Designing a nanobody against a helix-turn-helix domain protein

A strand with charged side chains and an exposed backbone lies beside a patch of aromatic and aliphatic residues. To cover this site, a binder must replace the hydrogen bonds that water makes there while also fitting the nonpolar surface. The target is a helix-turn-helix domain protein from Planctomycetia, possibly one domain of a longer chain, and the binder is a nanobody.

Target sequence: MTESETEYLTIKAACELLGVSHNTLRSWGAAEKIVEYRHPVNNYRLFRKDDVLELKERLANPQPNKSAPAKQRKAK

Starting nanobody: QVQLQESGGGLVQAGGSLRLSCAASGSGGTIEIMGWYRQAPGKQRELLASIDIGLNIYYADSVKDRFTISRDNAKNTVYLQINSLKPEDTAVYYCNSLVLLREGVFKSYWGQGTQVTVSS

The predicted pose of the binder on its target:
Amino acid sequence: MTESETEYLTIKAACELLGVSHNTLRSWGAAEKIVEYRHPVNNYRLFRKDDVLELKERLANPQPNKSAPAKQRKAK
Amino acid sequence: QVQLQESGGGLVQAGGSLRLSCAASGSGGTIEIMGWYRQAPGKQRELLASIDIGLNIYYADSVKDRFTISRDNAKNTVYLQINSLKPEDTAVYYCNSLVLLREGVFKSYWGQGTQVTVSS
Repeated sequence: MTESETEYLTIKAACELLGVSHNTLRSWGAAEKIVEYRHPVNNYRLFRKDDVLELKERLANPQPNKSAPAKQRKAK
Repeated sequence: QVQLQESGGGLVQAGGSLRLSCAASGSGGTIEIMGWYRQAPGKQRELLASIDIGLNIYYADSVKDRFTISRDNAKNTVYLQINSLKPEDTAVYYCNSLVLLREGVFKSYWGQGTQVTVSS
């Protein structure tokens, strides 16, 4: 059985997979649209591969705002 | 794929010392960063120390005066010398590694842990 394993991408590799610039991905990390990890020793900005792939899927397949409370969004 | 095996835990009296070892085996790339964490029952796992392949080191403030991390790159083994042990240091100690698979891609591996129990 494979123990807990997580793949992490550098910002360069994540940007290549997402098709966005480094500035765009840094902005998304700062806005908490994707979790940004940093290792204390080398301070690399790292992104979980699964998070990057999920974000890529969302960008390619925009979805309705299913988390919005429909009753609270009634027009005046 | 890398497998990590911790050793060197056990029962020790307060004020005592232990040396933990973590040996990495298998294939898959350069083991860039190795580190030690611990988790006491009912507590969150906490980072204690990390060391990269260039031997740059990080210590958590809680242990920086008592713990020493070192690394033998030839054996792919990291050590944690833990001195002046207190009952509060009782926990399972885990080894972690970040392995560089290829440019821009790391993979994180965890060991199974070694128990350290400090009696008062």

All structures and binding effects here are inferred by computation, not observed. Numbering runs sequentially along each chain rather than by an antibody scheme. Mutations are always in the binder, and each variant is built on and compared with the running best.

At the start, the binder's CDR3 pairs backbone to backbone with target T6, Y8 and T10, while CDR1 and CDR2 meet target H39 and V41.

What happens with G28→V, N56→D and L101→I? G28 in CDR1 has no steady contact, N56 in CDR2 grazes target V41, and L101 in CDR3 grazes target E7. The variant is expected to reduce affinity greatly. It yields no reliable binding arrangement, so the cause cannot be traced.

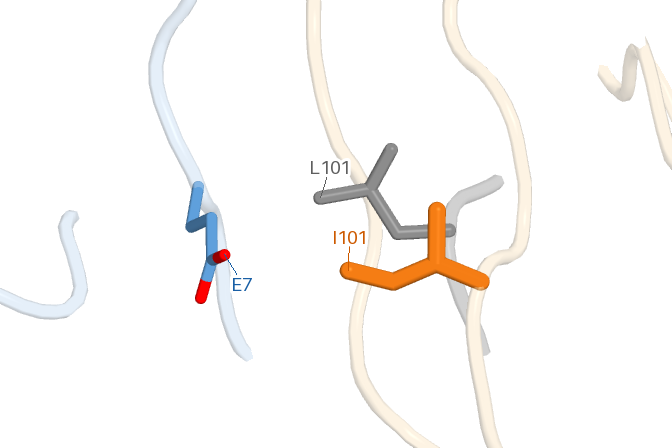
L101→I near target E7, with the old side chain gray, the new one orange and target residues blue. In every panel, a dashed line is a polar contact in that particular model; the discussion ignores those that don't recur across predictions.

How do D52→N, N56→D and K107→L fare? D52 in CDR2 rests against target V41, which N56 brushes, and K107 in CDR3 lies against target E5 and E7, forming a salt bridge with E5. This combination is expected to enhance affinity and becomes the running best. N52 adds a hydrogen bond to target N42, D56 stays peripheral, and L107 keeps only the E7 contact. Binder I33 also reaches target N42 and Y44. A neutral amide may suit the edge of a valine better than a carboxylate, though no mutation can be credited alone.

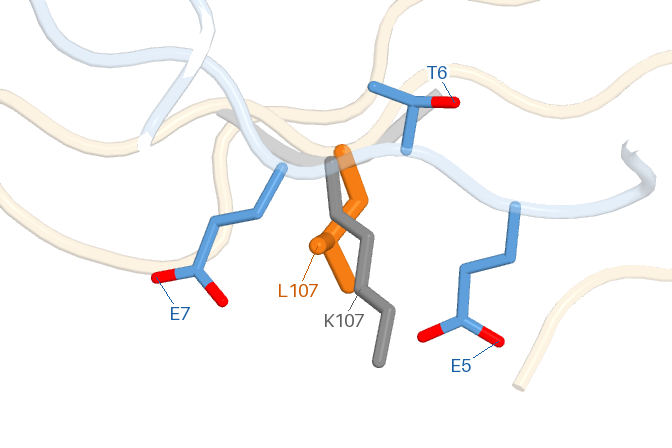
K107→L beside target E5, T6 and E7.

What does I33→L do? This CDR1 isoleucine sits against target H39, V41, N42 and Y44. Affinity is expected to stay about the same, and I33 is kept. Leucine touches H39 and P40 instead, and binder N52 loses its hydrogen bond. A new one from binder E32 to target H39 may compensate.

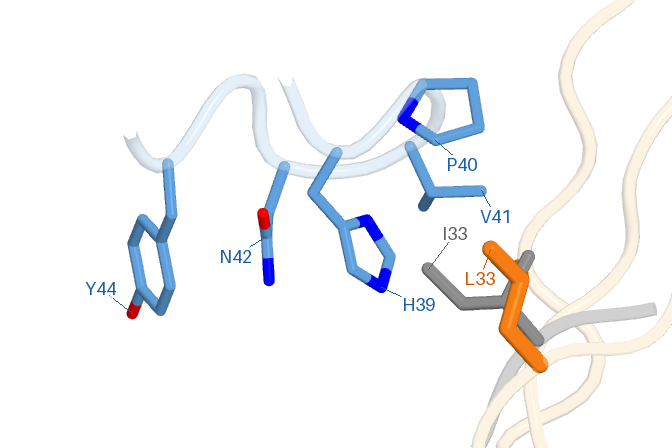
I33→L among target H39, P40, V41, N42 and Y44.

What comes of S50→L, N52→D and L98→R? In CDR2, S50 touches target V41 and N52 bonds to target N42, while L98 in CDR3 nestles against target H39, Y44 and L46. A large reduction in affinity is expected, and no dependable pose emerges. Burying arginine's charge in that largely nonpolar patch could be costly, but the other mutations may contribute.

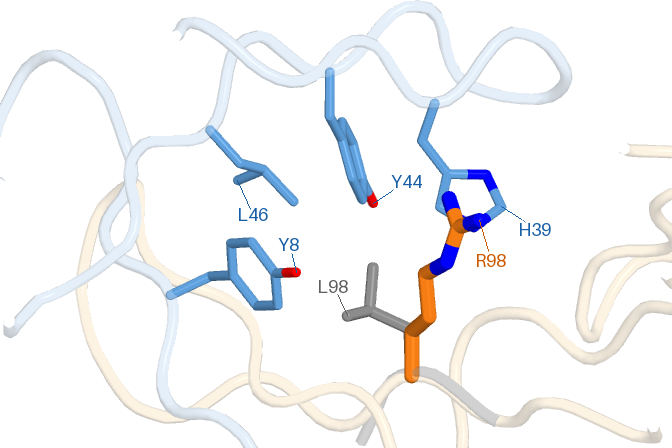
L98→R, laid onto the earlier design's pose, with target Y8, H39, Y44 and L46.

What about N52→D, E103→D and L107→K? N52 bonds to target N42, and in CDR3, E103 forms a salt bridge with target K12 while L107 leans on target E7. These mutations are expected to reduce affinity sharply, and the binder's placement becomes uncertain. Two of them undo changes in the running best, and the shorter acid at 103 might struggle to reach K12.

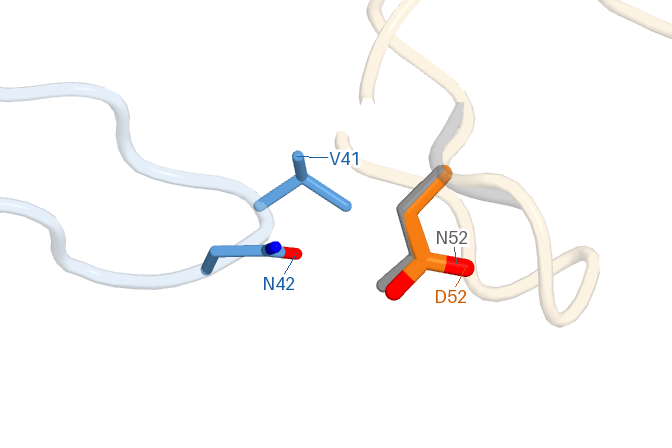
N52→D, laid onto the earlier design's pose, with target V41 and N42.

And if G28→I accompanies N52→D and L107→K? G28 has no lasting contact, N52 meets target V41 and N42, and L107 meets target E7. Again affinity is expected to fall steeply, with no trustworthy pose. The starting design accommodated D52 and K107, so context probably matters. Every variant pairing D52 with D56 has fared this way, which might reflect repulsion within CDR2.

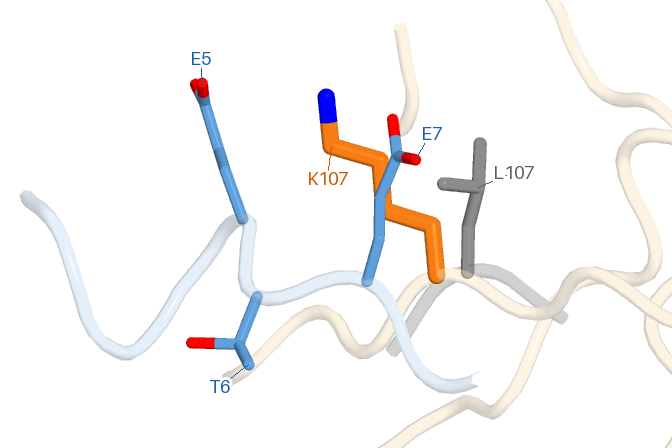
L107→K beside target E5, T6 and E7.

What follows from S50→Y and L107→W? S50 contacts target V41, and L107 contacts target E7. The pair is expected to reduce affinity greatly. The model finds no convincing complex; either large ring might crowd the interface.

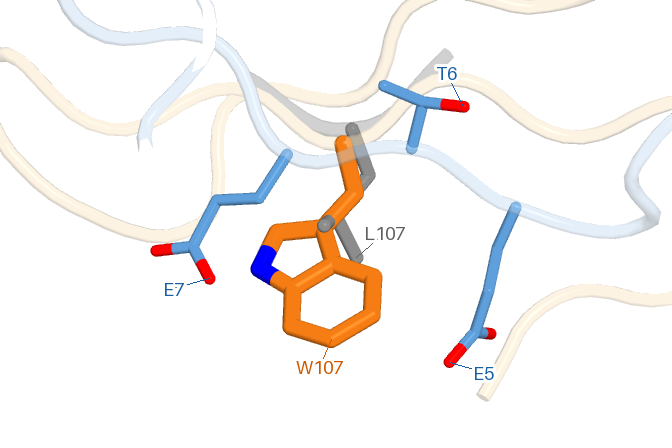
L107→W beside target E5, T6 and E7.

What does L101→I do alone? In the running best, L101 makes no steady target contact. Little change in affinity is expected, and leucine stays. Isoleucine is equally uninvolved, although binder L107 now also touches target E5.

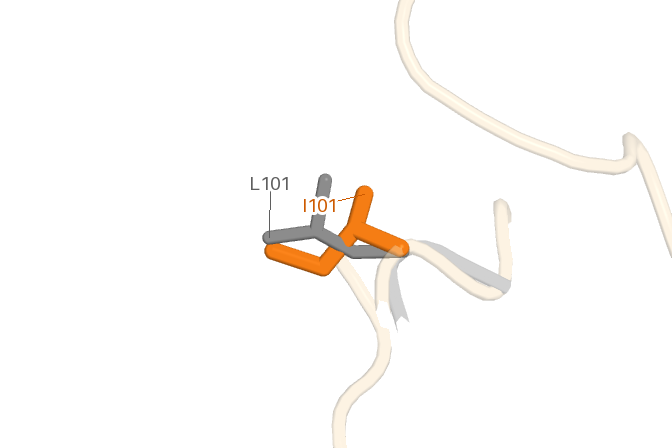
L101→I, with no target residue close enough to draw.

How does I33→L combine with L107→Y? I33 spans target H39, V41, N42 and Y44, and L107 lies against target E7. Together they are expected to reduce affinity. Tyrosine adds a hydrogen bond to E7, but L33 retains only H39 and V41, and binder V105 loses target L9. The new bond apparently cannot offset the poorer fit.

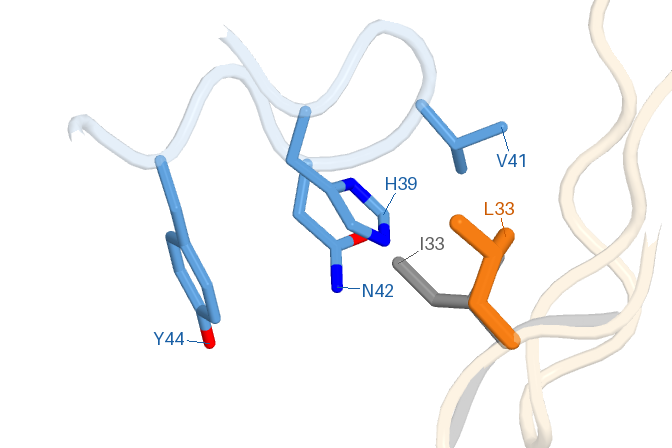
I33→L with target H39, V41, N42 and Y44.

What is the effect of I53→S and I57→T in CDR2? I53 has no steady contact, and I57 only skims target V41. Enhanced affinity is expected, making this the running best. The contacts are unchanged and do not explain the gain. Small polar side chains may simply suit these loop positions better.

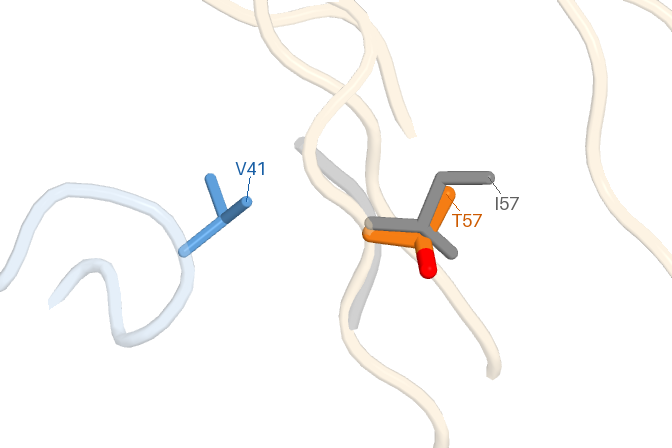
I57→T near target V41.

Where do G104→H and V105→I in CDR3 lead? G104 makes a backbone hydrogen bond with target T10, and V105 rests on target E7 and L9. This variant is expected to reduce affinity. Histidine keeps the backbone bond, adds another hydrogen bond to T10 and touches target K12, but I105 loses L9. Extra bulk may disturb the fit along the strand.

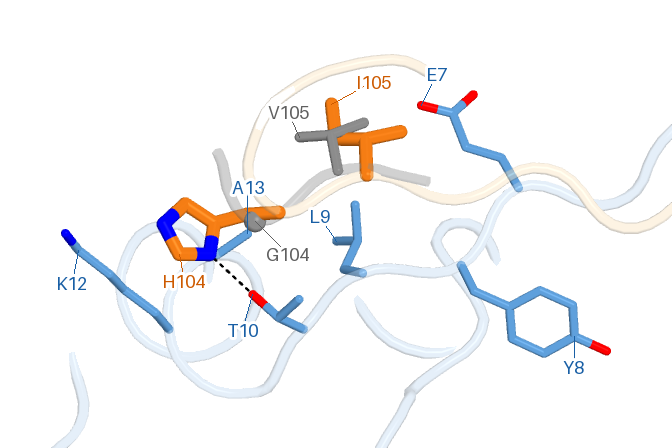
G104→H and V105→I along target E7, Y8, L9, T10, K12 and A13.

What if I33→L comes with D56→E? I33 touches target H39, V41, N42 and Y44, while D56 just brushes V41. Affinity is expected to drop. E56 remains marginal, L33 trades N42 and Y44 for P40, and binder N52 loses its bond to N42. Leucine at 33 has lost N42 and Y44 every time, suggesting that isoleucine's shape fits better, though that swap alone was neutral.

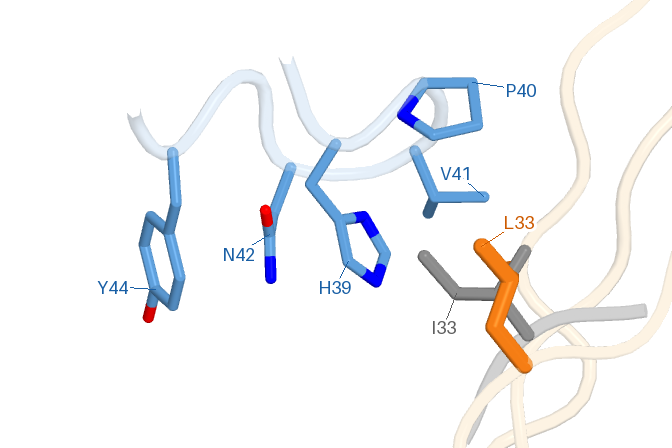
I33→L with target H39, P40, V41, N42 and Y44.

How does L100→R in CDR3 fare? L100 has no persistent target contact. The mutation is expected to enhance affinity and joins the running best. Arginine only grazes target Y44, but binder E32 gains a hydrogen bond to that tyrosine. The arginine may help position E32, or be more comfortable in water than leucine.

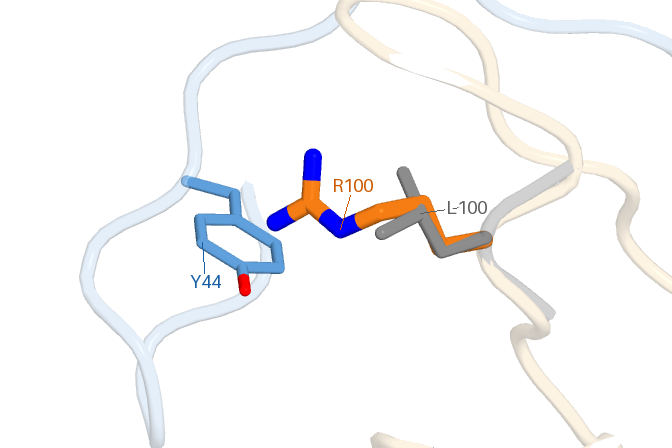
L100→R near target Y44.

What do L98→T and F106→V bring? L98 contacts target H39, Y44 and L46, while F106 in CDR3 covers target T10, Y44 and L46 and pairs its backbone with target Y8. They are expected to reduce affinity substantially. T98 keeps just a hydrogen bond to H39, and V106 retains the backbone pairing and L46. Both lose Y44, as does binder I33, so the smaller side chains probably leave the nonpolar core underfilled.

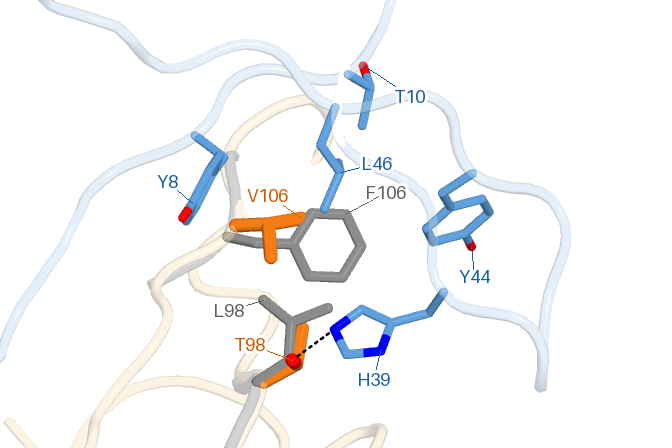
L98→T and F106→V with target Y8, T10, H39, Y44 and L46.

What about E32→R, L98→F and Y109→E? E32 in CDR1 bonds to target Y44, L98 sits against target H39, Y44 and L46, and Y109 in CDR3 lies on target E5. The expected reduction in affinity is large. F98 adds target Y8 to its contacts, but R32 loses the hydrogen bond and E109 puts a negative charge next to E5. The lost bond and the repulsion are plausible causes, and phenylalanine's own effect is unresolved.

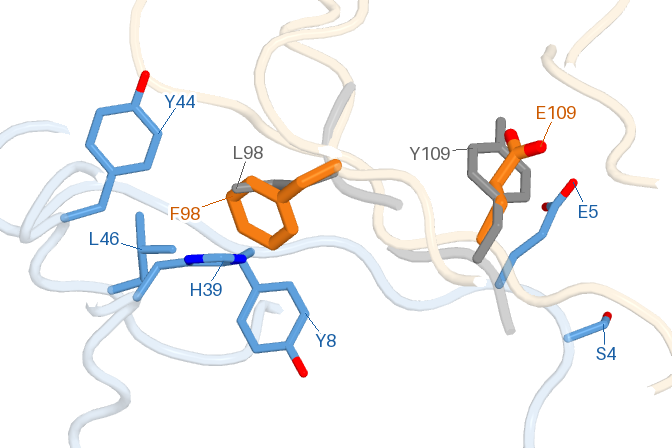
L98→F and Y109→E with target S4, E5, Y8, H39, Y44 and L46.

What does E32→D do alone? E32 hydrogen-bonds to target Y44. Shortening it is expected to reduce affinity. Aspartate bonds to both Y44 and target N42, so lost contacts are not the explanation. Perhaps glutamate reaches its partner with less strain.

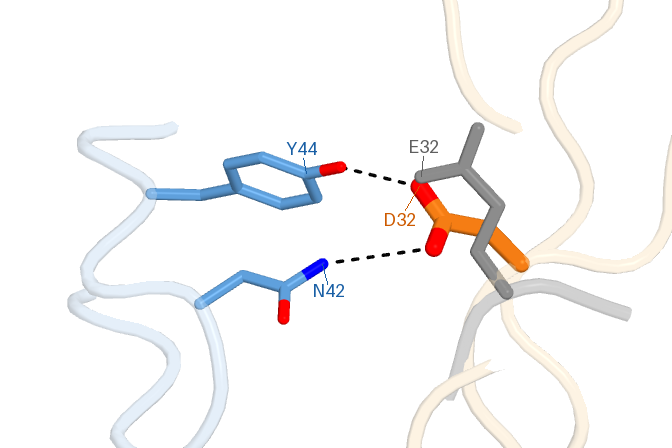
E32→D with target N42 and Y44.

How do G54→D and L55→G in CDR2 turn out? Neither original residue touches the target steadily. Reduced affinity is expected. Nor do the replacements touch it, so contacts offer little explanation, but moving a glycine could change the turn's preferred shape.

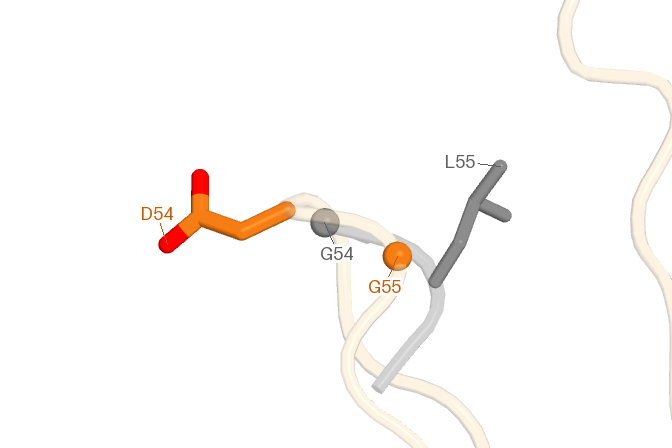
G54→D and L55→G, with no target residue close enough to draw.

What does L101→I do now that R100 is its neighbor? L101 still has no steady contact. This time the mutation is expected to reduce affinity. Isoleucine also stays clear of the target, but framework W110 of the binder loses its backbone bond to target S4. Branching near the backbone may shift CDR3 in this setting, whereas the earlier design tolerated it.

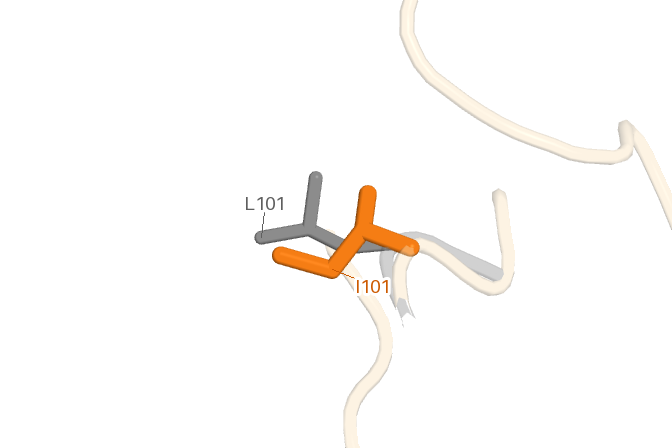
L101→I, with no target residue near enough to show.

What happens with G28→I alone? G28 makes no regular target contact. Affinity is expected to be essentially unchanged, and glycine is retained. Isoleucine makes no steady contact either, suggesting that it was not the main problem when combined with N52→D and L107→K.

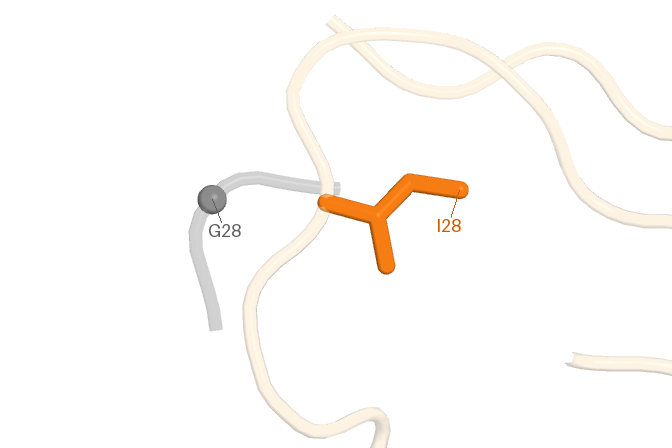
G28→I, with no target residue close enough to draw.

The best design overall carries D52→N, I53→S, N56→D, I57→T, L100→R and K107→L. It is expected to have much higher affinity than the starting nanobody, and its interface is predicted with confidence.

Final nanobody: QVQLQESGGGLVQAGGSLRLSCAASGSGGTIEIMGWYRQAPGKQRELLASINSGLDTYYADSVKDRFTISRDNAKNTVYLQINSLKPEDTAVYYCNSLVRLREGVFLSYWGQGTQVTVSS

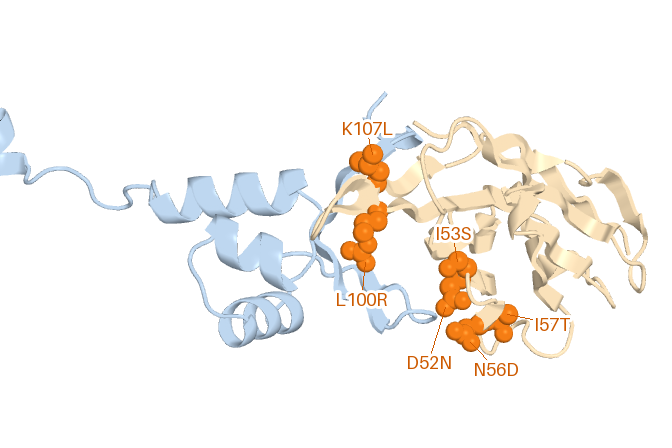
The whole final complex, with the target pale blue, the binder pale orange and side chains that differ from the start as orange spheres.

The predictions favor a binder that pairs with the target's strand, through backbone bonds from G104, F106, S108 and W110 to target T10, Y8, T6 and S4. Along it they favor glycine at binder 104, modest aliphatic side chains at 105 and 107, and tyrosine at 109 against target E5. The patch of target H39, Y44 and L46 appears to need substantial nonpolar side chains, supplied by binder L98 and F106 with I33 alongside. Binder L47 and Y58 cover target P40, while glutamate at 32 and asparagine at 52 hydrogen-bond to target Y44 and N42. At the margins, polar residues are favored at binder 53 and 57 together, and arginine at 100.

The predictions argue against shrinking or charging the nonpolar core, placing an acid beside target E5, pairing aspartates at binder 52 and 56, adding large rings at 50 and 107, or moving the glycine at 54, although each of these was tried only as part of a combination. An extra hydrogen bond is not enough to favor a design, and residues that never touch the target can still change predicted affinity.